# Fitting a Binder to a Mixed Greasy and Charged Surface on a UspA Domain Protein

The target, a UspA domain-containing protein from the conifer Araucaria cunninghamii, belongs to the universal stress protein family. Its binding site poses a mixed chemical problem: greasy side chains lie close to positive and negative charges, beside a strand whose backbone can pair with a partner. A binder must cover the grease, match the charges and keep the strands aligned, all at once.

The binder was an 85-residue miniprotein. Mutations were tried in small groups, each on the best design so far, called the baseline. The structures are computed models, and the labels of better or worse binding derive from scores on those models, not from measurements.

Target sequence: MAGSSVGAAKTIMVAVDESEESMNALQWALDNLLTQNNDQHIIVMHAEVPASSKVGLGGQAVASSGHRVLEIAERSENLITQRVLARAREISDKRNVTVDFKVTVGEARYAICEAANKMGVDVLVVGSHGHGALKRAVVGSVSEHCTRRCKCRVMVIKKPYH

Starting binder: MKVIVRHRGRELVFYFTFIYEDGYSYHYEVKDENGEDLGRFVYRPKDGPPVPPNPPPRVVDEFAARLLAEVFNVDLSDVRVEPDQ

The two are predicted to dock like this:
């Protein structure tokens, strides 16, 4: 370890999905949290939903038709991940910021929190709502879970406009 | 309370409202310099006993300052708190 705790390099994780809220949180973090020396390690994390969890709703899939539905679900999740990472890369590239992109597989609220804790992240940034969240809910499931369970500092960024 | 951070040669202003502690963390609602809702920030002390109930205002203010110092990666001396009273 080369630095002290004060002014030392920090690891910041930003959780992203297809939602505008998560991408706004990423933009806010990159615009506001970075130092002039870029001595922070920025991780952009996406939790990919397991294809089996989308197909196996209560064991409804049959062997032959379940295989084809599972194949389609796997392709869909890969395309979603590619789109999410491409959008996040565009945001970071526009700001000339190098980030470390990571993908984990699992239920987002648990996977993001576990990753942040296991990696010893100093700050976790999430949007207030994720893709598919109930519009009228005060917070999404990722932000609610992480604010209660993550061992690091958590910033839930709400969309500041409107 | 108003919390002011010196970061990259500028002063950034945030308005914190303490909401509650849950035995482990301090939860704040935060507004930006224009009074617009920015979000919720959570400070969890890394090395210490569980957070006691009903923390005094001085402790609440101190942890808001520590949160921003850590998040912005600045010295605590670069963070100023103007208490509500």
């Amino acid at each position: 370890m080369a630095g002290s705790s004060v002014g030392a390099a920090k690891t910041i994780m930003v959780a992203v999905d297809e939602s505008e809220e998560s991408m706004n949180a990423l933009q806010w973090a990159l615009d506001n949290l970075l130092t002039q020396n870029n001595d922070q390690h920025i991780i952009v994390m996406h939790a990919e939903v397991p294809a089996s969890s989308k197909v196996g709703l209560g064991g409804q899939a049959v062997a032959s038709s379940g295989h084809r539905v599972l194949e389609i679900a796997e392709r869909s999740e890969n395309l979603i991940t590619q789109r999410v990472l491409a959008r996040a890369r565009e945001i970071s590239d526009k700001r000339n910021v190098t980030v470390d992109f990571k993908v984990t597989v699992g239920e987002a609220r648990y996977a993001i929190c576990e990753a942040a804790n296991k990696m010893g992240v100093d700050v976790l940034v999430v949007g207030s709502h994720g893709h598919g969240a109930l519009k009228r809910a005060v917070v999404g499931s990722v932000s609610e879970h992480c604010t209660r369970r993550c061992k690091c500092r958590v910033m839930v960024i709400k969309k500041p406009y409107h | 309370m108003k919390v002011i951070v010196r970061h990259r040669g500028r002063e950034l202003v945030f308005y914190f409202t303490f909401i509650y502690e849950d035995g482990y963390s301090y939860h704040y609602e935060v507004k930006d310099e224009n009074g617009e809702d920015l979000g919720r920030f959570v400070y969890r002390p890394k090395d210490g006993p569980p957070v006691p109930p009903n923390p005094p205002p001085r402790v609440v203010d101190e942890f808001a300052a520590r949160l921003l110092a850590e998040v912005f990666n600045v010295d605590l001396s670069d963070v100023r708190v103007e208490p509500d009273q």

In the starting model, binder strand 4 (residues 38 to 43) paired with the target strand running through Val154, Val156 and Lys158. Leu38 and Phe41 covered the target's Trp28, Met155 and Ile157. Helix 1 brought Val71 and Phe72 to the target's Leu33, while Glu70 formed a salt bridge with its Arg153. Binder Asp37 and Lys46 formed salt bridges with the target's Lys158 and Asp122.

## 1. Positions 46, 67 and 73

The first candidate carried arginine in place of Lys46 in a loop, phenylalanine in place of Leu67 on helix 1, and glutamate in place of Asn73 just past that helix. It was predicted to diminish binding greatly, so the baseline stayed. Arg46 kept the salt bridge to the target's Asp122, and Phe67 gained contact with its Arg153 and Met155. Glu73 reached the target's Gln40 through a hydrogen bond but also sat near Asp39, and repulsion between those two acids may have hurt. Elsewhere, binder Tyr43 lost its hydrogen bond to Arg153.

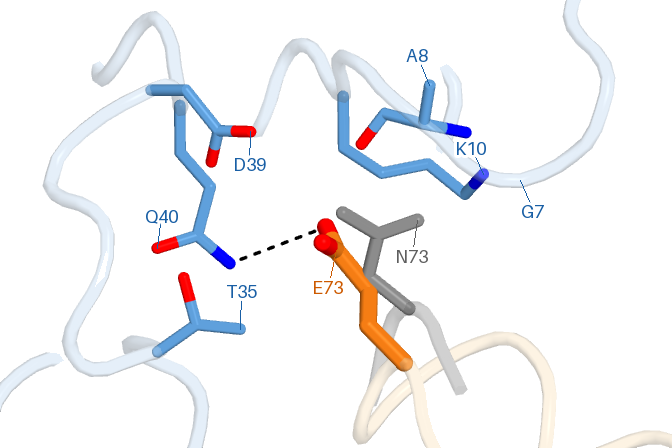
Glutamate in place of Asn73 (old side chain gray, new one orange), with target residues including Lys10, Thr35, Asp39 and Gln40 in blue. Here and below, any dashes link polar atoms that lie close in one sampled model; some don't hold up in repeat predictions, and the text doesn't count them.

## 2. Positions 46, 71 and 72

Arginine in place of Lys46 returned, joined by isoleucine in place of Val71 and valine in place of Phe72, both on helix 1. Binding was again predicted to diminish greatly, and the baseline stood. Val71 had touched the target's Leu33, Val123 and Met155, and Phe72 its Asn32 and Leu33. The new model was too uncertain to show what replaced those contacts. Valine is smaller than phenylalanine, so lost greasy cover is one possible reason.

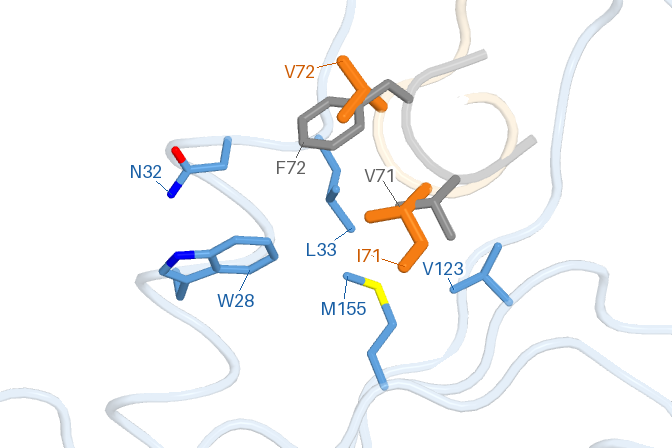
Isoleucine in place of Val71 and valine in place of Phe72, laid onto the earlier design's pose, near the target's Trp28, Asn32, Leu33, Val123 and Met155.

## 3. Positions 37, 38 and 42

This candidate had histidine in place of Asp37, at the edge of strand 4, with tyrosine in place of Leu38 and phenylalanine in place of Val42 on the strand itself. The mutations were predicted to diminish binding by a large margin, leaving the baseline unchanged. Asp37 had paired its negative charge with the target's Lys158, something a histidine cannot do. That loss probably mattered, though the uncertain model could not separate it from the changes at Leu38, which had covered Trp28 and Ile157, or at Val42, which had touched Thr147 and Val154.

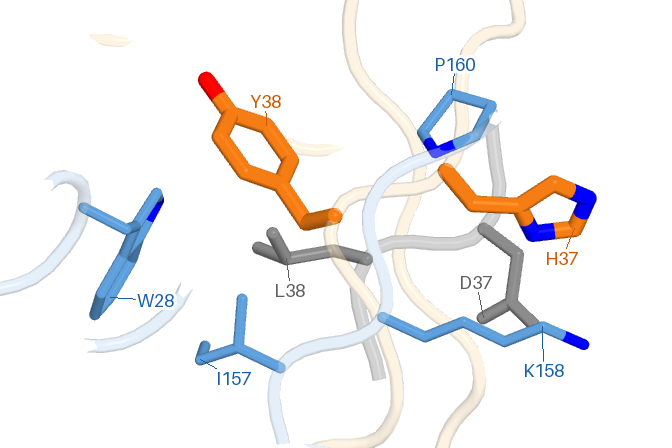
Histidine in place of Asp37 and tyrosine in place of Leu38, with the target's Trp28, Ile157, Lys158 and Pro160.

## 4. Positions 56 and 73

Threonine in place of Pro56, in a loop, was combined with glutamate in place of Asn73. A large drop in binding was predicted, and the baseline was kept. Pro56 had made no lasting contact with the target, while Asn73 had rested against its Lys10. With no dependable model of the new interface, the contacts do not explain the result.

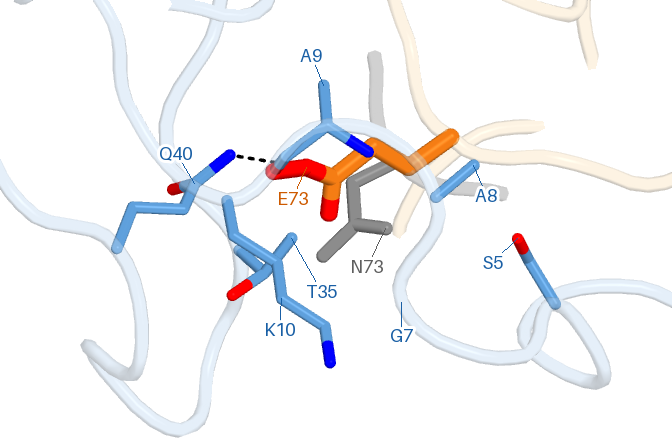
Glutamate in place of Asn73, with target residues including Ala9, Lys10, Thr35 and Gln40.

## 5. Positions 42, 43 and 72

Here leucine stood in place of Val42 and glutamine in place of Tyr43, both on strand 4, with serine in place of Phe72 on helix 1. The set was predicted to diminish binding greatly, and none of it was carried forward. Tyr43 had both touched and hydrogen-bonded the target's Arg153, and Phe72 had covered Asn32 and Leu33. Serine is small and polar, a poor substitute for a greasy ring, which may be part of the reason. The new contacts could not be read reliably.

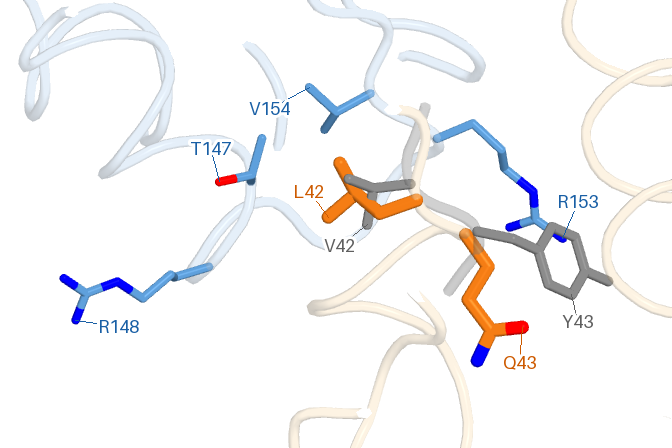
Leucine in place of Val42 and glutamine in place of Tyr43, laid onto the earlier design's pose, near the target's Thr147, Arg148, Arg153 and Val154.

## 6. Positions 40 and 73

Histidine in place of Arg40, on strand 4, was paired with glutamate in place of Asn73. Predicted binding fell far below the baseline, which remained in place. His40 kept the backbone hydrogen bonds with the target's Val156. Glu73 touched Lys10 and Thr35 but again lay near the like-charged Asp39. The whole binder shifted, and the salt bridges from Asp37 to Lys158 and from Lys46 to Asp122 disappeared. Losing two charge pairs fits the poor result, though neither mutation can be blamed alone.

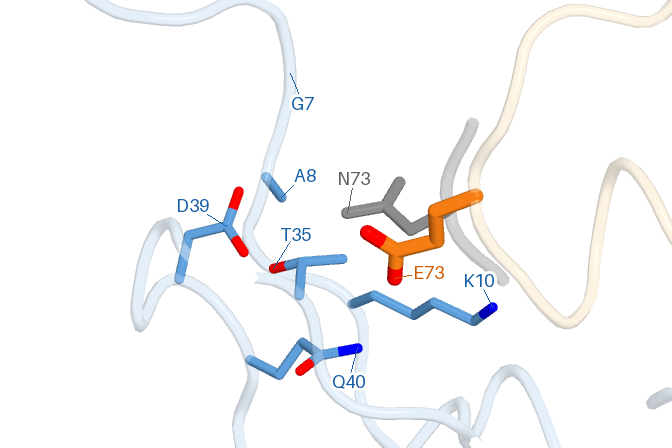
Glutamate in place of Asn73, with target residues including Lys10, Thr35, Asp39 and Gln40.

## 7. Positions 38 and 41

Two strand 4 mutations came together: isoleucine in place of Leu38 and tyrosine in place of Phe41. They were predicted to diminish binding greatly, and the baseline did not change. Leu38 had lain over the target's Trp28 and Ile157, and Phe41 over its Met155 and Ile157. Tyrosine adds a polar hydroxyl to a greasy area, a possible cost, but the model was too unsure to confirm it.

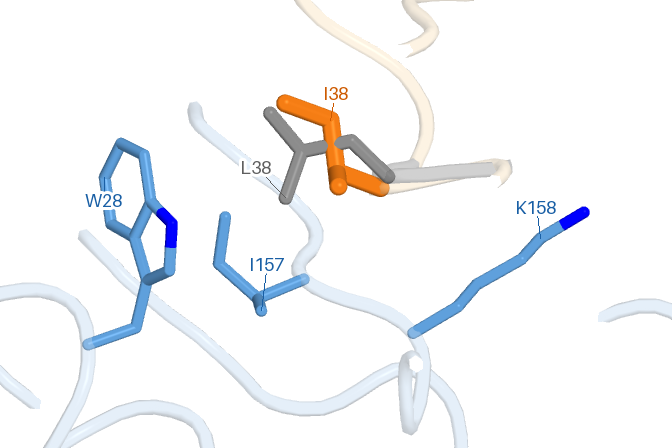
Isoleucine in place of Leu38, laid onto the earlier design's pose, near the target's Trp28, Ile157 and Lys158.

## 8. Positions 29, 40 and 56

The next candidate combined aspartate in place of Glu29 on strand 3, histidine in place of Arg40, and threonine in place of Pro56. It was predicted to boost binding, and all three mutations entered the new baseline. Glu29 had only grazed the target's Lys158, and Asp29 made no lasting contact. His40 preserved the backbone pairing with Val156, and position 56 stayed clear of the target. These contacts do not explain the gain.

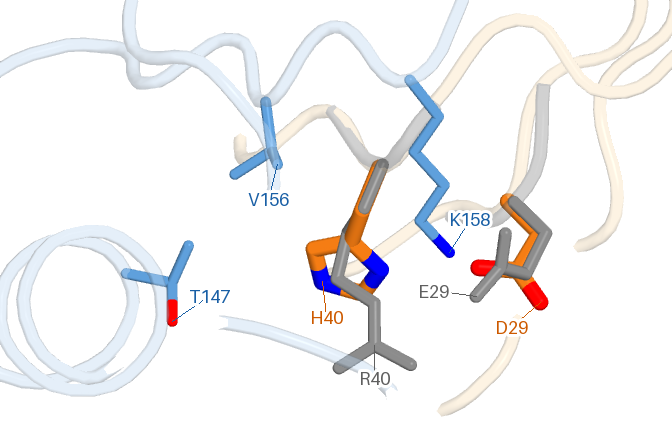
Aspartate in place of Glu29 and histidine in place of Arg40, with the target's Thr147, Val156 and Lys158.

## 9. Positions 43, 71 and 72

Glycine in place of Tyr43 was tested with phenylalanine in place of Val71 and valine in place of Phe72. The trio was predicted to diminish binding greatly, so the baseline held. Phe71 gained contact with the target's Arg153 and Val154 but gave up Leu33. Gly43 hardly reached Arg153, and Val72 made only slight contact with Asn32 and Leu33. Two side chains had become much smaller, and the lost cover plausibly outweighed what Phe71 gained. The salt bridge from binder Asp32 to Lys159 also vanished.

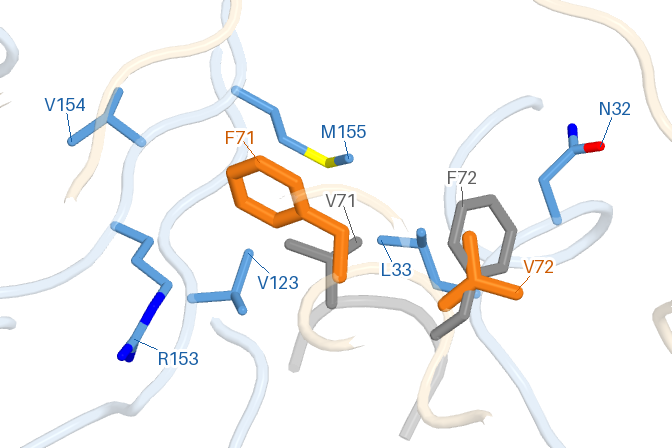
Phenylalanine in place of Val71 and valine in place of Phe72, with target residues including Leu33, Val123, Arg153 and Met155.

## 10. Positions 21, 42 and 66

This candidate put alanine in place of Glu21 on strand 2, isoleucine in place of Val42, and lysine in place of Arg66 on helix 1. It was predicted to diminish binding, though less severely than a collapse, and the baseline remained. Positions 21 and 66 had no lasting target contact before or after. Ile42 kept its backbone pairing and its contact with the target's Val154 but lost Thr147, as did binder His27. The larger isoleucine may have fitted less well.

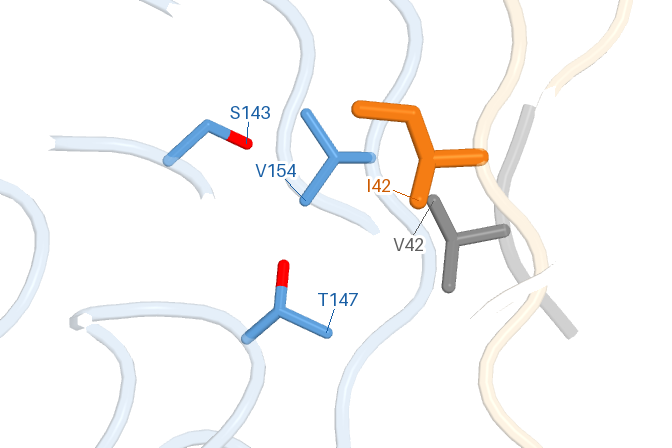
Isoleucine in place of Val42, with the target's Ser143, Thr147 and Val154.

## 11. Positions 45 and 67

Arginine in place of Pro45, in a loop, joined phenylalanine in place of Leu67. Together they were predicted to boost binding, and both became part of the baseline. Arg45 only brushed the target's Lys151, whereas Phe67 settled against its Arg153. An aromatic ring can sit favorably beside a positive charge, a likely contribution. Binder Lys46 also gained a hydrogen bond to the backbone of Gly120, and the backbone of Glu70 paired with that of Ala9.

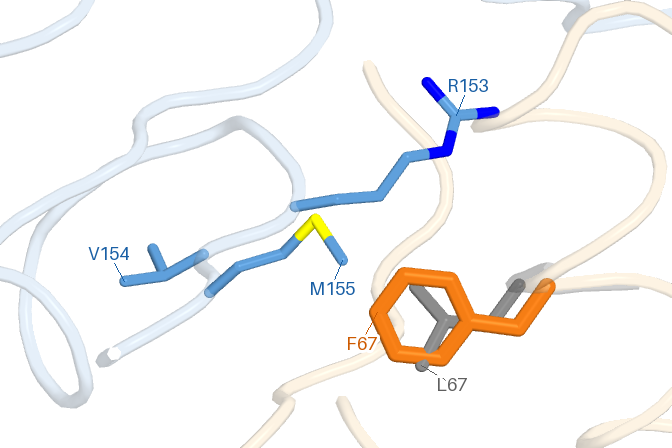
Phenylalanine in place of Leu67, with the target's Arg153, Val154 and Met155.

## 12. Positions 43, 70 and 75

Arginine in place of Tyr43, histidine in place of Glu70 and glutamate in place of Asp75, near the end of the chain, were tried together. Binding was predicted to diminish greatly, and the baseline was retained. Glu70 had formed a salt bridge with the target's Arg153, and Tyr43 had touched the same residue. Removing an acid and adding an arginine near Arg153 probably replaced attraction with repulsion, although the new model was too uncertain to show it.

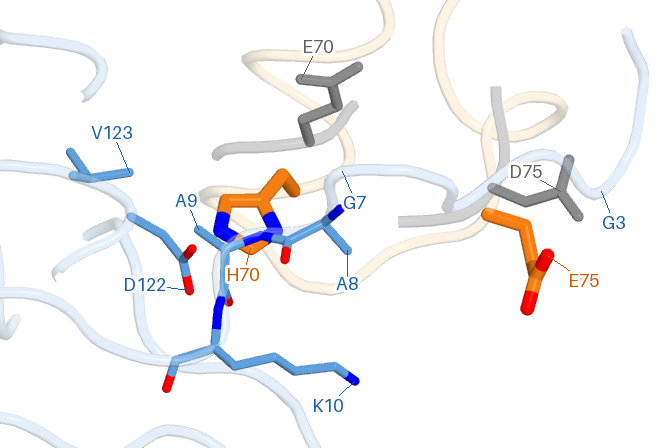
Histidine in place of Glu70 and glutamate in place of Asp75, laid onto the earlier design's pose, near target residues including Gly3, Gly7, Ala9 and Lys10.

## 13. Positions 41, 46 and 67

Isoleucine in place of Phe41 came with arginine in place of Lys46 and alanine in place of Phe67. The combination was predicted to diminish binding greatly, and nothing was carried forward. Two aromatic rings were lost, one from over the target's Met155 and Ile157, the other from beside its Arg153. That loss is a reasonable suspect, but Lys46 changed too, and the new contacts could not be read.

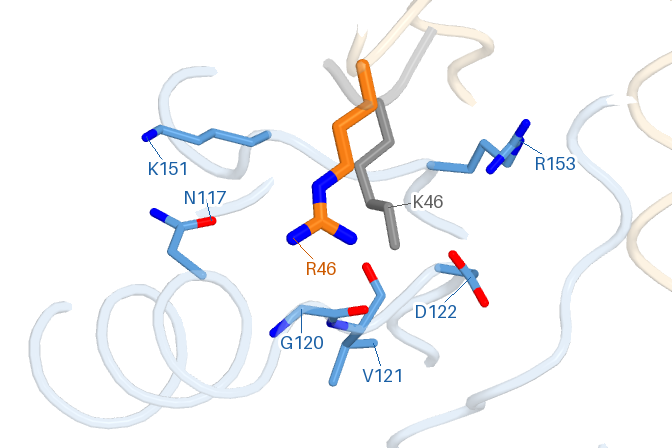
Arginine in place of Lys46, laid onto the earlier design's pose, near target residues including Gly120, Asp122 and Arg153.

## 14. Positions 16, 32 and 41

The mutations here were methionine in place of Phe16 on strand 2, arginine in place of Asp32 in a loop, and tryptophan in place of Phe41. They were predicted to boost binding, and all three joined the baseline. Trp41 kept the target's Met155 and Ile157 and added Trp28; its larger aromatic surface may have helped. Arg32 exchanged a salt bridge with Lys159 for a hydrogen bond to the backbone of Lys158 and contact with Pro160. Met16 did not touch the target.

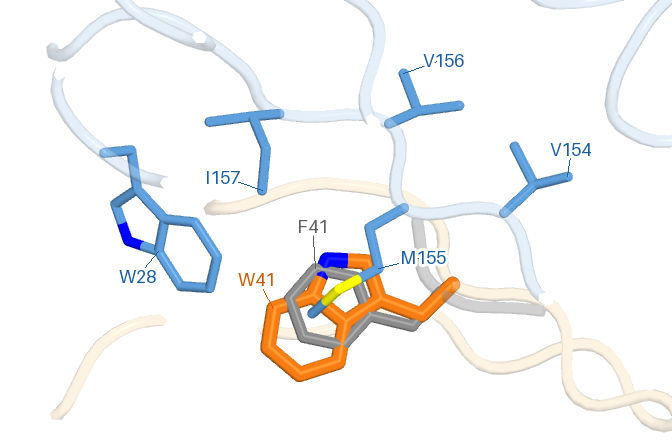
Tryptophan in place of Phe41, with target residues including Trp28, Met155 and Ile157.

## 15. Positions 8 and 40

The last candidate had valine in place of Arg8, in a loop, and arginine in place of His40. Predicted binding was essentially unchanged, so the baseline was kept. Val8 lost a hydrogen bond to the backbone of the target's Leu34 and its contact with Thr35, keeping only Gln36. Arg40 retained the backbone pairing and added side-chain contact with Val156. The loss and gain may have offset each other.

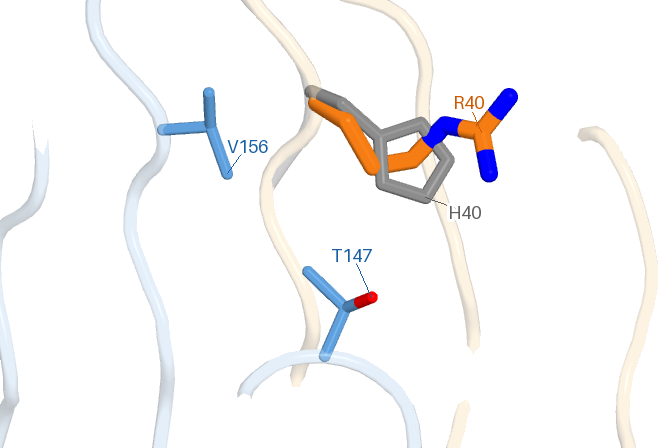
Arginine in place of His40, with the target's Thr147 and Val156.

## The final design

The best design was the candidate from section 14, predicted to bind far better than the start. It carried Met16, Asp29, Arg32, His40, Trp41, Arg45, Thr56 and Phe67.

Final binder: MKVIVRHRGRELVFYMTFIYEDGYSYHYDVKRENGEDLGHWVYRRKDGPPVPPNPTPRVVDEFAARFLAEVFNVDLSDVRVEPDQ

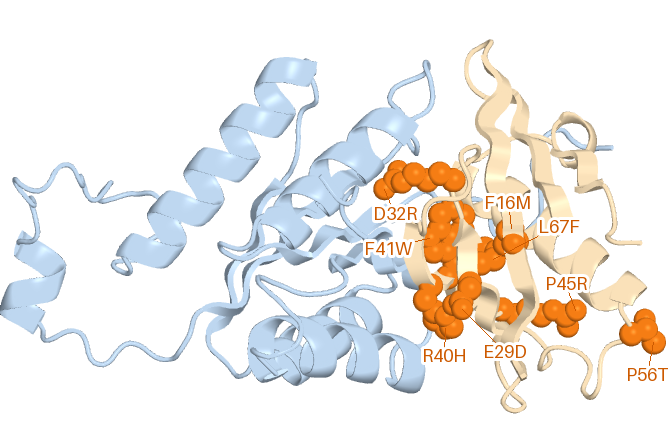
The whole final complex, with the target pale blue, the binder pale orange, and side chains that differ from the start shown as orange spheres.

## What this target wants from a binder

The predictions favored greasy cover over the target's Trp28, Met155 and Ile157. Leucine at binder position 38 and a large, wholly greasy aromatic at 41 served there; tyrosine or isoleucine at 41 appeared only in failing combinations. On helix 1, valine at 71 and phenylalanine at 72 were worth keeping, since every set that changed them did much worse.

Charge had to match its surroundings. The models favored Asp37 facing the target's Lys158, Lys46 facing Asp122, and Glu70 facing Arg153. Arginine at 46 keeps the charge, yet all three sets containing it fared badly, so lysine is the safer choice. Phenylalanine at 67 can add an aromatic contact with Arg153, but it did not rescue the first candidate.

Glutamate at 73 is best avoided: it appeared in three poor sets, and its partners in two of them, Thr56 and His40, were later accepted together. Valine at 42 and tyrosine at 43 also outlasted every replacement, always in mixed sets. Position 40 was more forgiving, as its backbone pairing with Val156 survived with either histidine or arginine.